Designing a nanobody against a VOC domain-containing protein

The target is a VOC domain-containing protein from Pseudomonadota. The site lies mostly on strands, where aromatic and aliphatic side chains sit beside lysines and asparagines. Every structure and binding effect described here is computed, not measured.

Target sequence: MSHQISMTIDVADLTGAMDFYVGALSCDMKKKYSDGWAVVAAGGVNINLVEQPAGSVAAADHKRSYQRHWTPVHLDFGVENVPAAMELVKEHGGTVEGHVTSDGSDFAHCADPFGNGFCLVKT

Starting nanobody: QVQLVESGGGLVQAGGSLRLSCAASGSTSNFIGRGWYRQAPGKERELVAAIMFNGTTAYADSVKGRFTISRDNAKNTVYLQMNSLKPEDTAVYYCNFDRTNLEKGDGAIDEYWGKGTPVTVSS

Computed backbone of the complex, before any changes:
Amino acid sequence: MSHQISMTIDVADLTGAMDFYVGALSCDMKKKYSDGWAVVAAGGVNINLVEQPAGSVAAADHKRSYQRHWTPVHLDFGVENVPAAMELVKEHGGTVEGHVTSDGSDFAHCADPFGNGFCLVKT
Amino acid sequence: QVQLVESGGGLVQAGGSLRLSCAASGSTSNFIGRGWYRQAPGKERELVAAIMFNGTTAYADSVKGRFTISRDNAKNTVYLQMNSLKPEDTAVYYCNFDRTNLEKGDGAIDEYWGKGTPVTVSS
């Protein structure tokens, strides 16, 4: 048997997070529990967007920060038109950090407004 | 195939306290969140409190500081401690468990609801 997975993304501001993930990345809104917690979906994967203050304790002695930083894990969002999705990312408060178009590849390195790196990948 | 049984409601004087319990039976895996809603006569059902699988909580503004949601995962039970009760808290309180619908594959959420437990706060 295999285990189910889902995602939780801590965010500094839920309203801005919903604008970004629904508006820029076309996630489906599934349920809003409060002004600090909503669930969206990217394809079949549920993503909990949870508002947590910067500096709050996340786990053990690790504190939340929303500055851009590298992590060894990131999401890949499949999109039909990478340049168009890059513009939506920028329009909703994200950042485009690079765009690679070579050997049939088309993908962009991005960050959400909360410091999380992700990619846009042409499908 | 999930049944929810609420208990702990009743009549209480303003300023008093009550503790609601909700026990789940059946398959309880894959729950995203569990919570309490309430509905007063002539009003829409509203969120009171919810708790995510990782312990993150959300509260309606009207109950913050007075109500506390908690859980006992071994018993598949969620609790609502209601302190400093006001006549405005009079309502039927419903337990809610949310679970990802794995059959649809689109991130749909199945909502399970109890039958409700009445709470009356007299002045």

Numbering runs sequentially along each chain, not by an antibody scheme. At the start, CDR2 rests on target W37, CDR3 forms salt bridges with target K31, and framework residues reach target K31 and Y33. Each candidate is built on the best design so far, the incumbent.

The first candidate changes A to E at position 50, D to L at 106 and G to L at 107. In CDR2, A50 lies against target W37; in CDR3, D106 and G107 make backbone hydrogen bonds to target K30 and N46, respectively. Benchmarked against the incumbent, it ranks far lower for predicted binding. No reliable pose emerges, though a charge beside tryptophan or crowding at 107 could be responsible.

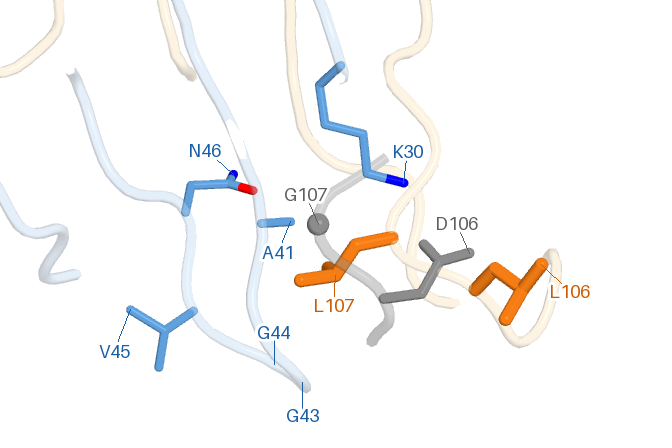
G to L at 107 and D to L at 106 near target K30 and N46, with old side chains gray, new ones orange and target residues blue. These views use one predicted model apiece and draw its polar contacts as dashes; the discussion ignores those that don't recur across predictions.

Next comes M to L at position 52, where the CDR2 methionine touches target W37, N48 and V50. The computed binding call is a loss. The nanobody cannot be placed with confidence; perhaps branched leucine fits these particular surroundings less easily than flexible methionine.

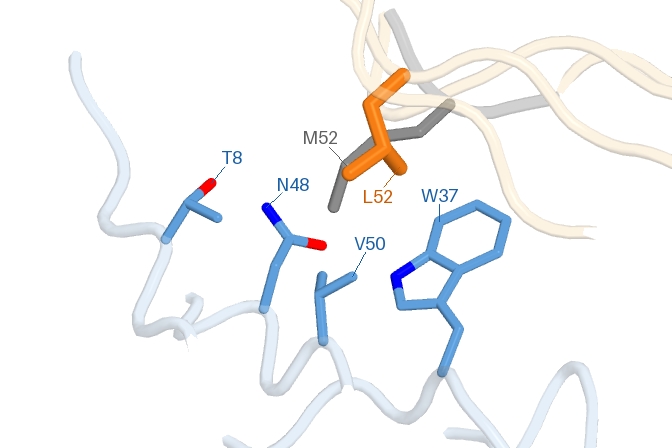
M to L at 52, beside target W37, N48 and V50.

F to M at position 31 replaces a CDR1 residue with no stable target contact. The predicted consequence is strengthened binding, making this the incumbent. Methionine finds no lasting partner either, and binder D98 stops packing against target K31 while keeping its salt bridge. The contacts don't explain the gain.

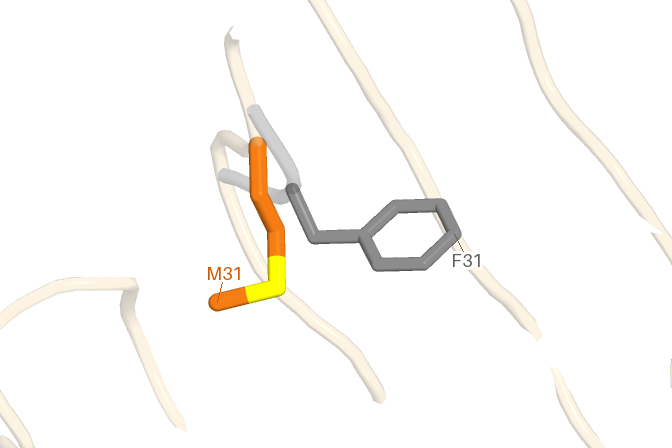
F to M at 31, with no target residue near enough to draw.

The next candidate has N to H at position 30, M to L at 52 and G to D at 107. N30 grazes target Q4, M52 covers the target's W37 patch, and G107 bonds to target N46. It ranks far below the incumbent for predicted binding. There is no dependable pose, and leucine already fared poorly alone, so the other substitutions' share is unclear.

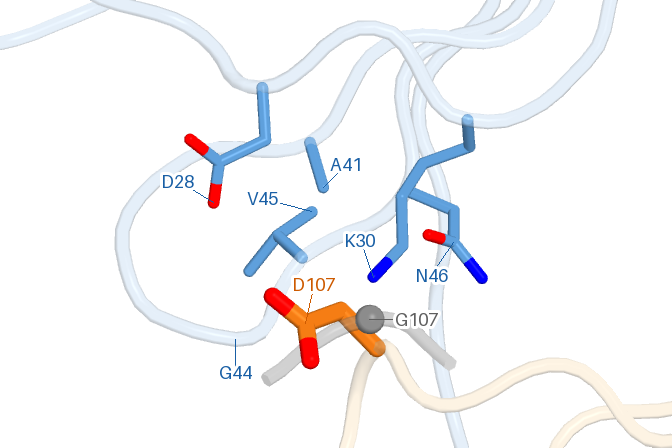
G to D at 107, near target D28, K30 and N46.

Now take I to Y at position 32, T to L at 100 and L to T at 102. In CDR1, I32 skims the target around Y33 and V39; in CDR3, T100 hydrogen-bonds to target N46 and L102 leans on target Q4. The modelled call is a large loss of binding. No convincing complex forms, possibly because leucine lacks threonine's hydroxyl or tyrosine needs too much room.

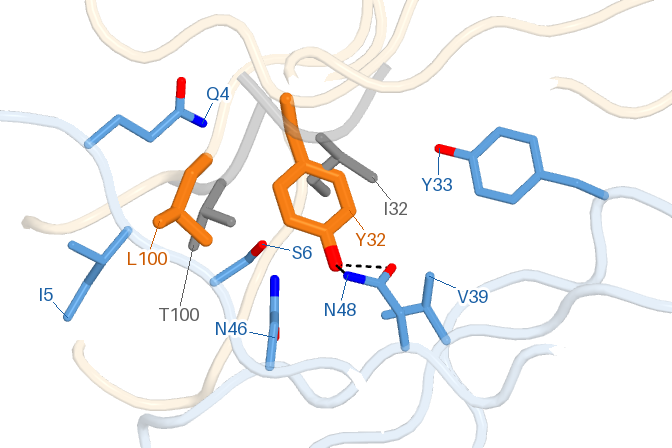
I to Y at 32 and T to L at 100, near target Y33, V39 and N46.

Another candidate combines N to L at position 30, M to F at 52 and D to T at 106, whose original residues meet target Q4, the W37 patch and K30, respectively. The expected consequence is much weaker binding. L30 packs against target Q4 and T106 keeps the backbone bond, but F52 trades target N48 and V50 for Y33, and binder A50 leaves target W37. The rigid ring may fit poorly here.

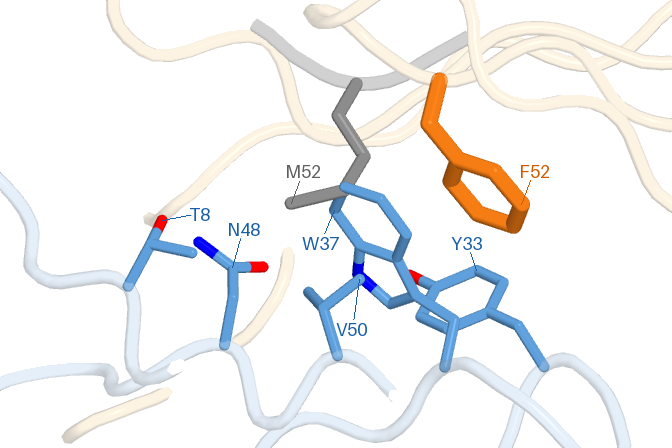
M to F at 52, beside target Y33, W37, N48 and V50.

N to L at position 30 returns with D to S at 98 and I to M at 109. N30 brushes target Q4, D98 salt-bridges target K31 and hydrogen-bonds to Y33, and I109 rests on target K30. Against the incumbent, predicted binding ranks far lower. L30 and M109 add packing and S98 still bonds to target Y33, but the salt bridge at 98 is gone, plausibly outweighing those additions.

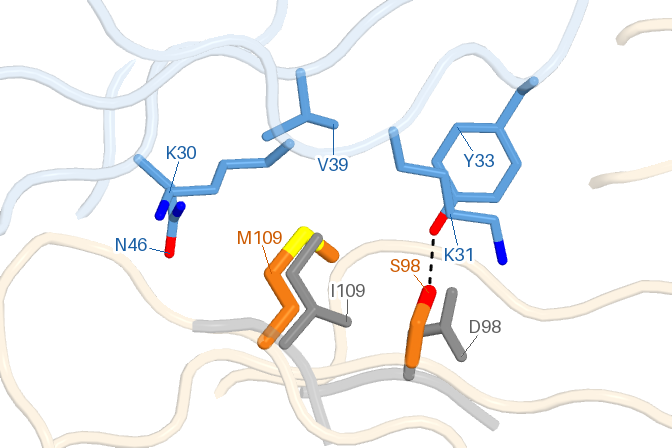
I to M at 109 and D to S at 98, near target K30, K31 and Y33.

Next are M to E at position 52, G to Y at 105 and D to E at 106. M52 sits on the target's W37 patch, G105 skims target G43 and G44, and D106 bonds to target K30. The computed binding call is essentially no change, and the incumbent stays. The pose shifts: E52 packs against target W37 and N48, Y105 and E106 make only glancing contact, and binder I32 gains packing that may offset lost contacts.

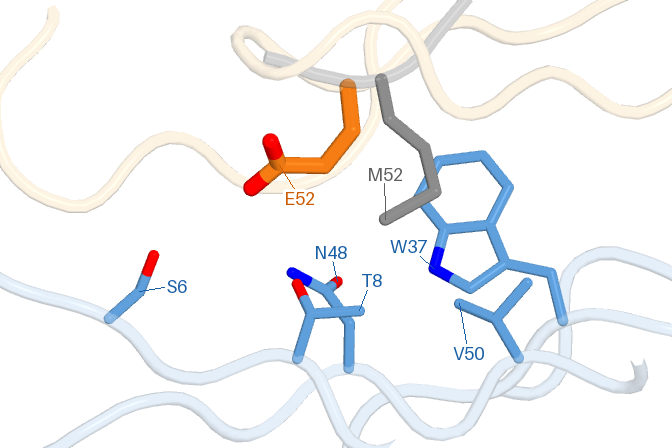
M to E at 52, beside target W37, N48 and V50.

The following candidate has M to G at position 52, T to Y at 56 and A to W at 108. M52 covers target W37, N48 and V50, while T56 only grazes target V50 and Q52, and A108 target K30. The predicted consequence is stronger binding, and all three carry forward. Y56 lies against target W37 and V50, G52 and W108 hardly engage, and binder I32 packs more closely. Tyrosine probably covers surface that methionine vacates, though its effect isn't isolated.

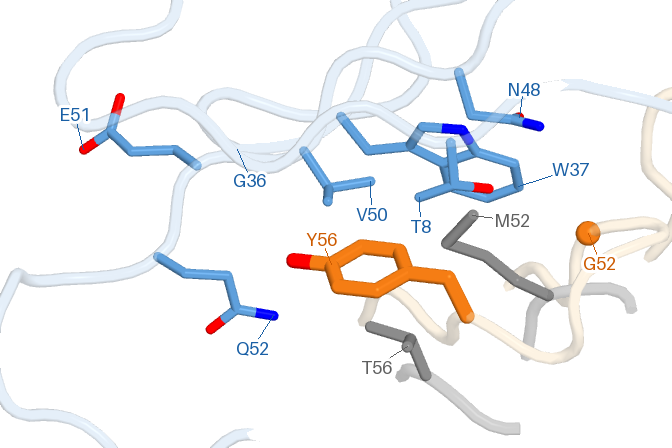
T to Y at 56 and M to G at 52, near target W37, V50 and Q52.

Then come G to P at position 52, Y to N at 56 and D to P at 98. G52 brushes target W37, Y56 covers target W37 and V50, and D98 holds target K31 and Y33. This ranks far below the new incumbent for modelled binding. No trustworthy pose results; losing both ring and charge is a likely cause, and the prolines may strain the backbone.

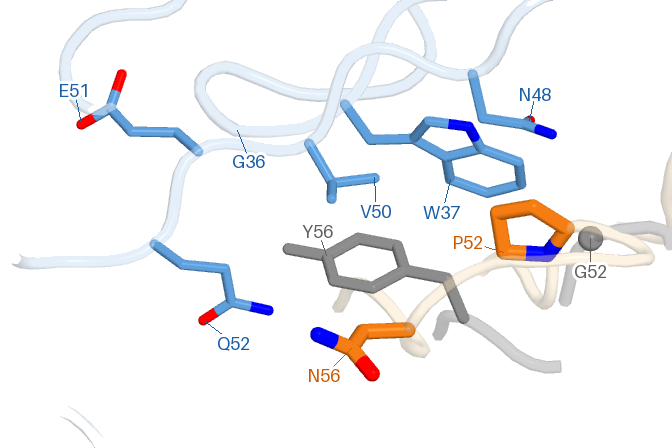
Y to N at 56 and G to P at 52, laid onto the earlier design's pose near target W37 and V50.

Consider M to Q at position 31, L to S at 102 and D to L at 106. In this incumbent, M31 has a backbone bond to target Q4, L102 touches target G44, and D106 hydrogen-bonds to the target backbone at G43 and G44, despite nearby acidic D28. The binding prediction is a large loss. Q31 keeps its bond, but S102 and L106 largely disengage and binder T100 loses its hydrogen bonds, suggesting that CDR3 loosens.

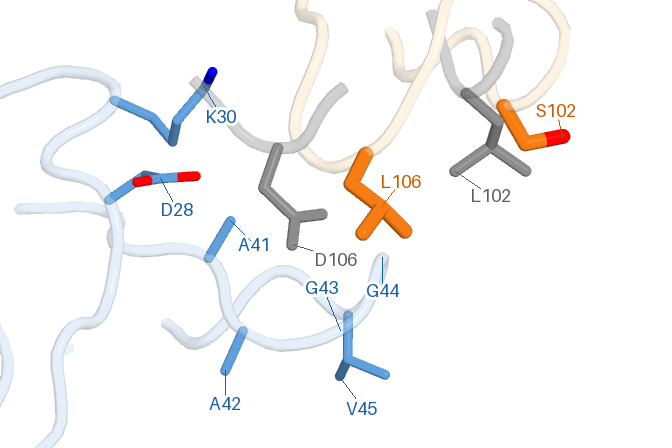
D to L at 106 and L to S at 102, near target D28, G43 and G44.

Another candidate carries I to L at position 32, D to E at 98 and I to A at 109. I32 packs against target K30, Y33 and V39, D98 pairs with target K31, and I109 lies along both lysines. The computed consequence is greatly weakened binding. L32 still packs and E98 keeps the salt bridge, but A109 loses contact. That missing bulk may matter, as may the longer acid.

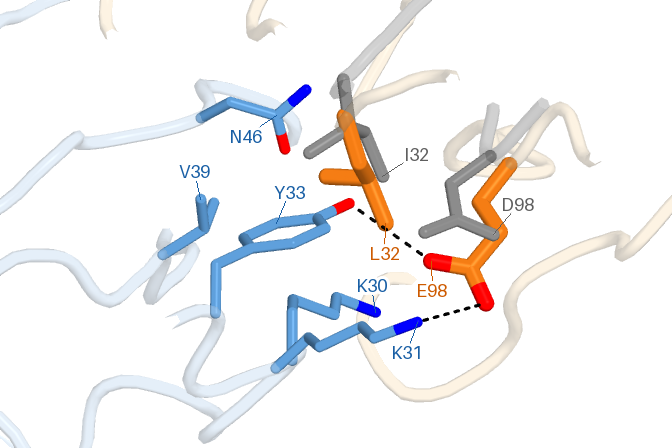
I to L at 32 and D to E at 98, near target K30, K31 and Y33.

Next, R to M at position 34 joins G to L at 52 and W to A at 108. R34, in CDR1, has no steady partner, while G52 and W108 skim target W37 and K30, respectively. The candidate outranks the incumbent for predicted binding and replaces it. L52 packs against target W37 and N48, binder A50 regains target W37, and Y56 reaches target T8 and hydrogen-bonds to D10. Leucine may suit 52 better with tyrosine nearby, although M34, still without a partner, could help indirectly.

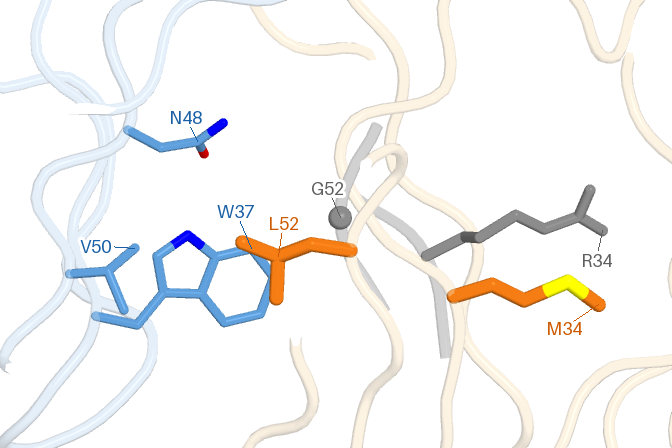
G to L at 52 and R to M at 34, with target W37, N48 and V50.

Now take F to G at position 53, Y to T at 56 and D to G at 106. F53 rests on target Q4 and S6, Y56 hydrogen-bonds to target D10 and R64, and D106 bonds to target K30. The modelled binding call is a loss. G106 preserves the backbone bond, but G53 and T56 make little or no contact, and CDR1 loses its bonds to target Q4. Removing the aromatic rings is the likelier cause.

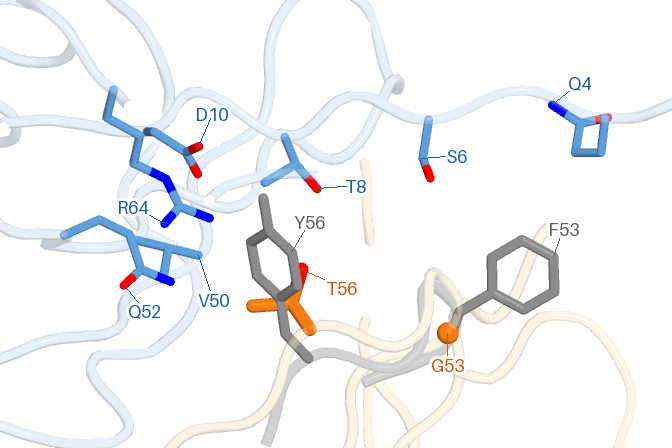
Y to T at 56 and F to G at 53, near target Q4, S6, D10 and R64.

I to W at position 32 comes with D to F at 98 and G to N at 107. I32 again only skims the target, D98 holds target K31 and Y33, and G107 bonds to target N46. The expected consequence is far weaker binding. Without a reliable pose, added bulk and the lost charge are only suspects.

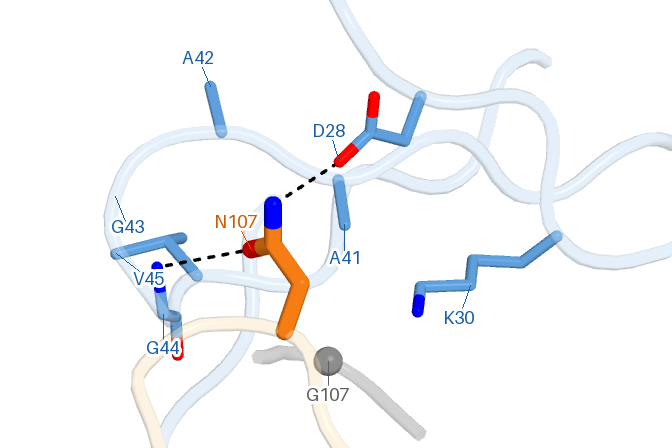
G to N at 107, near target K30, A41 and G44.

F to G at position 53 and Y to T at 56 reappear with N to D at 101. The rings span the target from Q4 to D10, while N101 in CDR3 has no stable contact. Predicted binding ranks below the incumbent's. D101 finds no partner, and the same CDR1 and CDR2 contacts disappear, strengthening the case for the aromatic pair without separating its members.

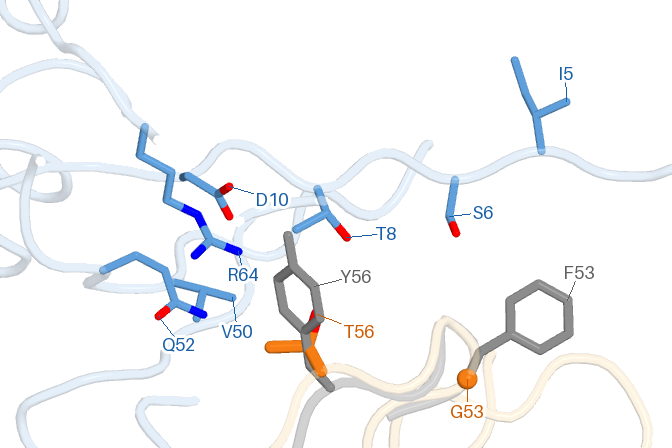
Y to T at 56 and F to G at 53, near target S6, T8, D10 and R64.

G to A at position 33 adds a methyl where CDR1 grazes target W37. The computed binding call is a loss. Binder A33 packs against target Y33 and W37, but Y56 loses its hold on target D10. The methyl may nudge CDR2 out of place.

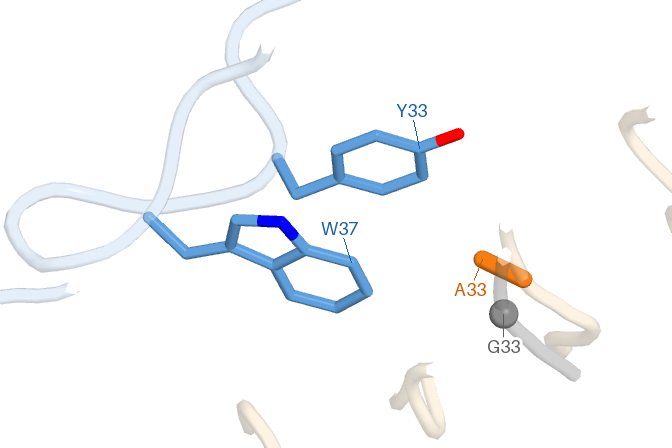
G to A at binder position 33, beside target Y33 and W37.

Y to T at position 56 is then combined with G to T at 107 and A to G at 108. Y56 bonds to target D10 and R64, G107 bonds to target N46, and A108 brushes target K30. The predicted consequence is much weaker binding. T56 and G108 hardly touch the target; T107 bonds to target K30 and packs around A41, while binder D106 loses its backbone bond and I109 leaves target V39. A rearranged CDR3 probably compounds the missing tyrosine.

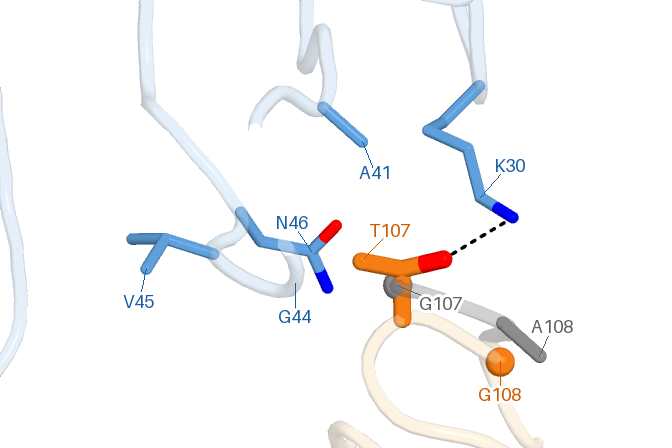
G to T at 107 and A to G at 108, near target K30, A41 and N46.

The best design overall carries F to M at position 31, R to M at 34, M to L at 52 and T to Y at 56. It ranks far above the start for predicted binding, with a confidently modelled interface.

Final sequence: QVQLVESGGGLVQAGGSLRLSCAASGSTSNMIGMGWYRQAPGKERELVAAILFNGYTAYADSVKGRFTISRDNAKNTVYLQMNSLKPEDTAVYYCNFDRTNLEKGDGAIDEYWGKGTPVTVSS

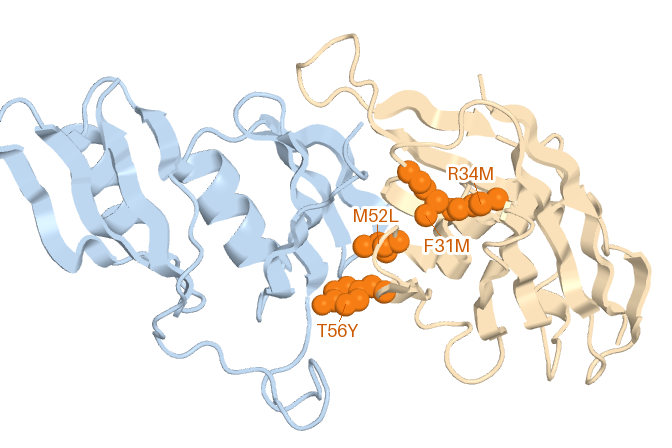
The whole final complex, target pale blue and binder pale orange, with side chains that differ from the start as orange spheres.

Against this target, the predictions favor a CDR2 with small A50 and aliphatic L52 on target W37, aromatic F53 on target Q4 and S6, and a tyrosine at 56 that packs against target T8 and V50 while bonding to D10 and R64. Leucine at 52 depends on context, and the methionines at 31 and 34 have no clear side-chain role at the interface.

In CDR3, they favor acidic D98 and E111 at target K31, a hydroxyl at 100 for target N46, hydrophobic I109 on target V39, and backbone bonds from 106 and 107 to target K30 and N46. They disfavor even a methyl at binder position 33. On the weaker evidence of combined substitutions, they also disfavor replacing G107, removing the charge at 98, trimming I109 or stripping the CDR2 rings, even when new contacts appear elsewhere.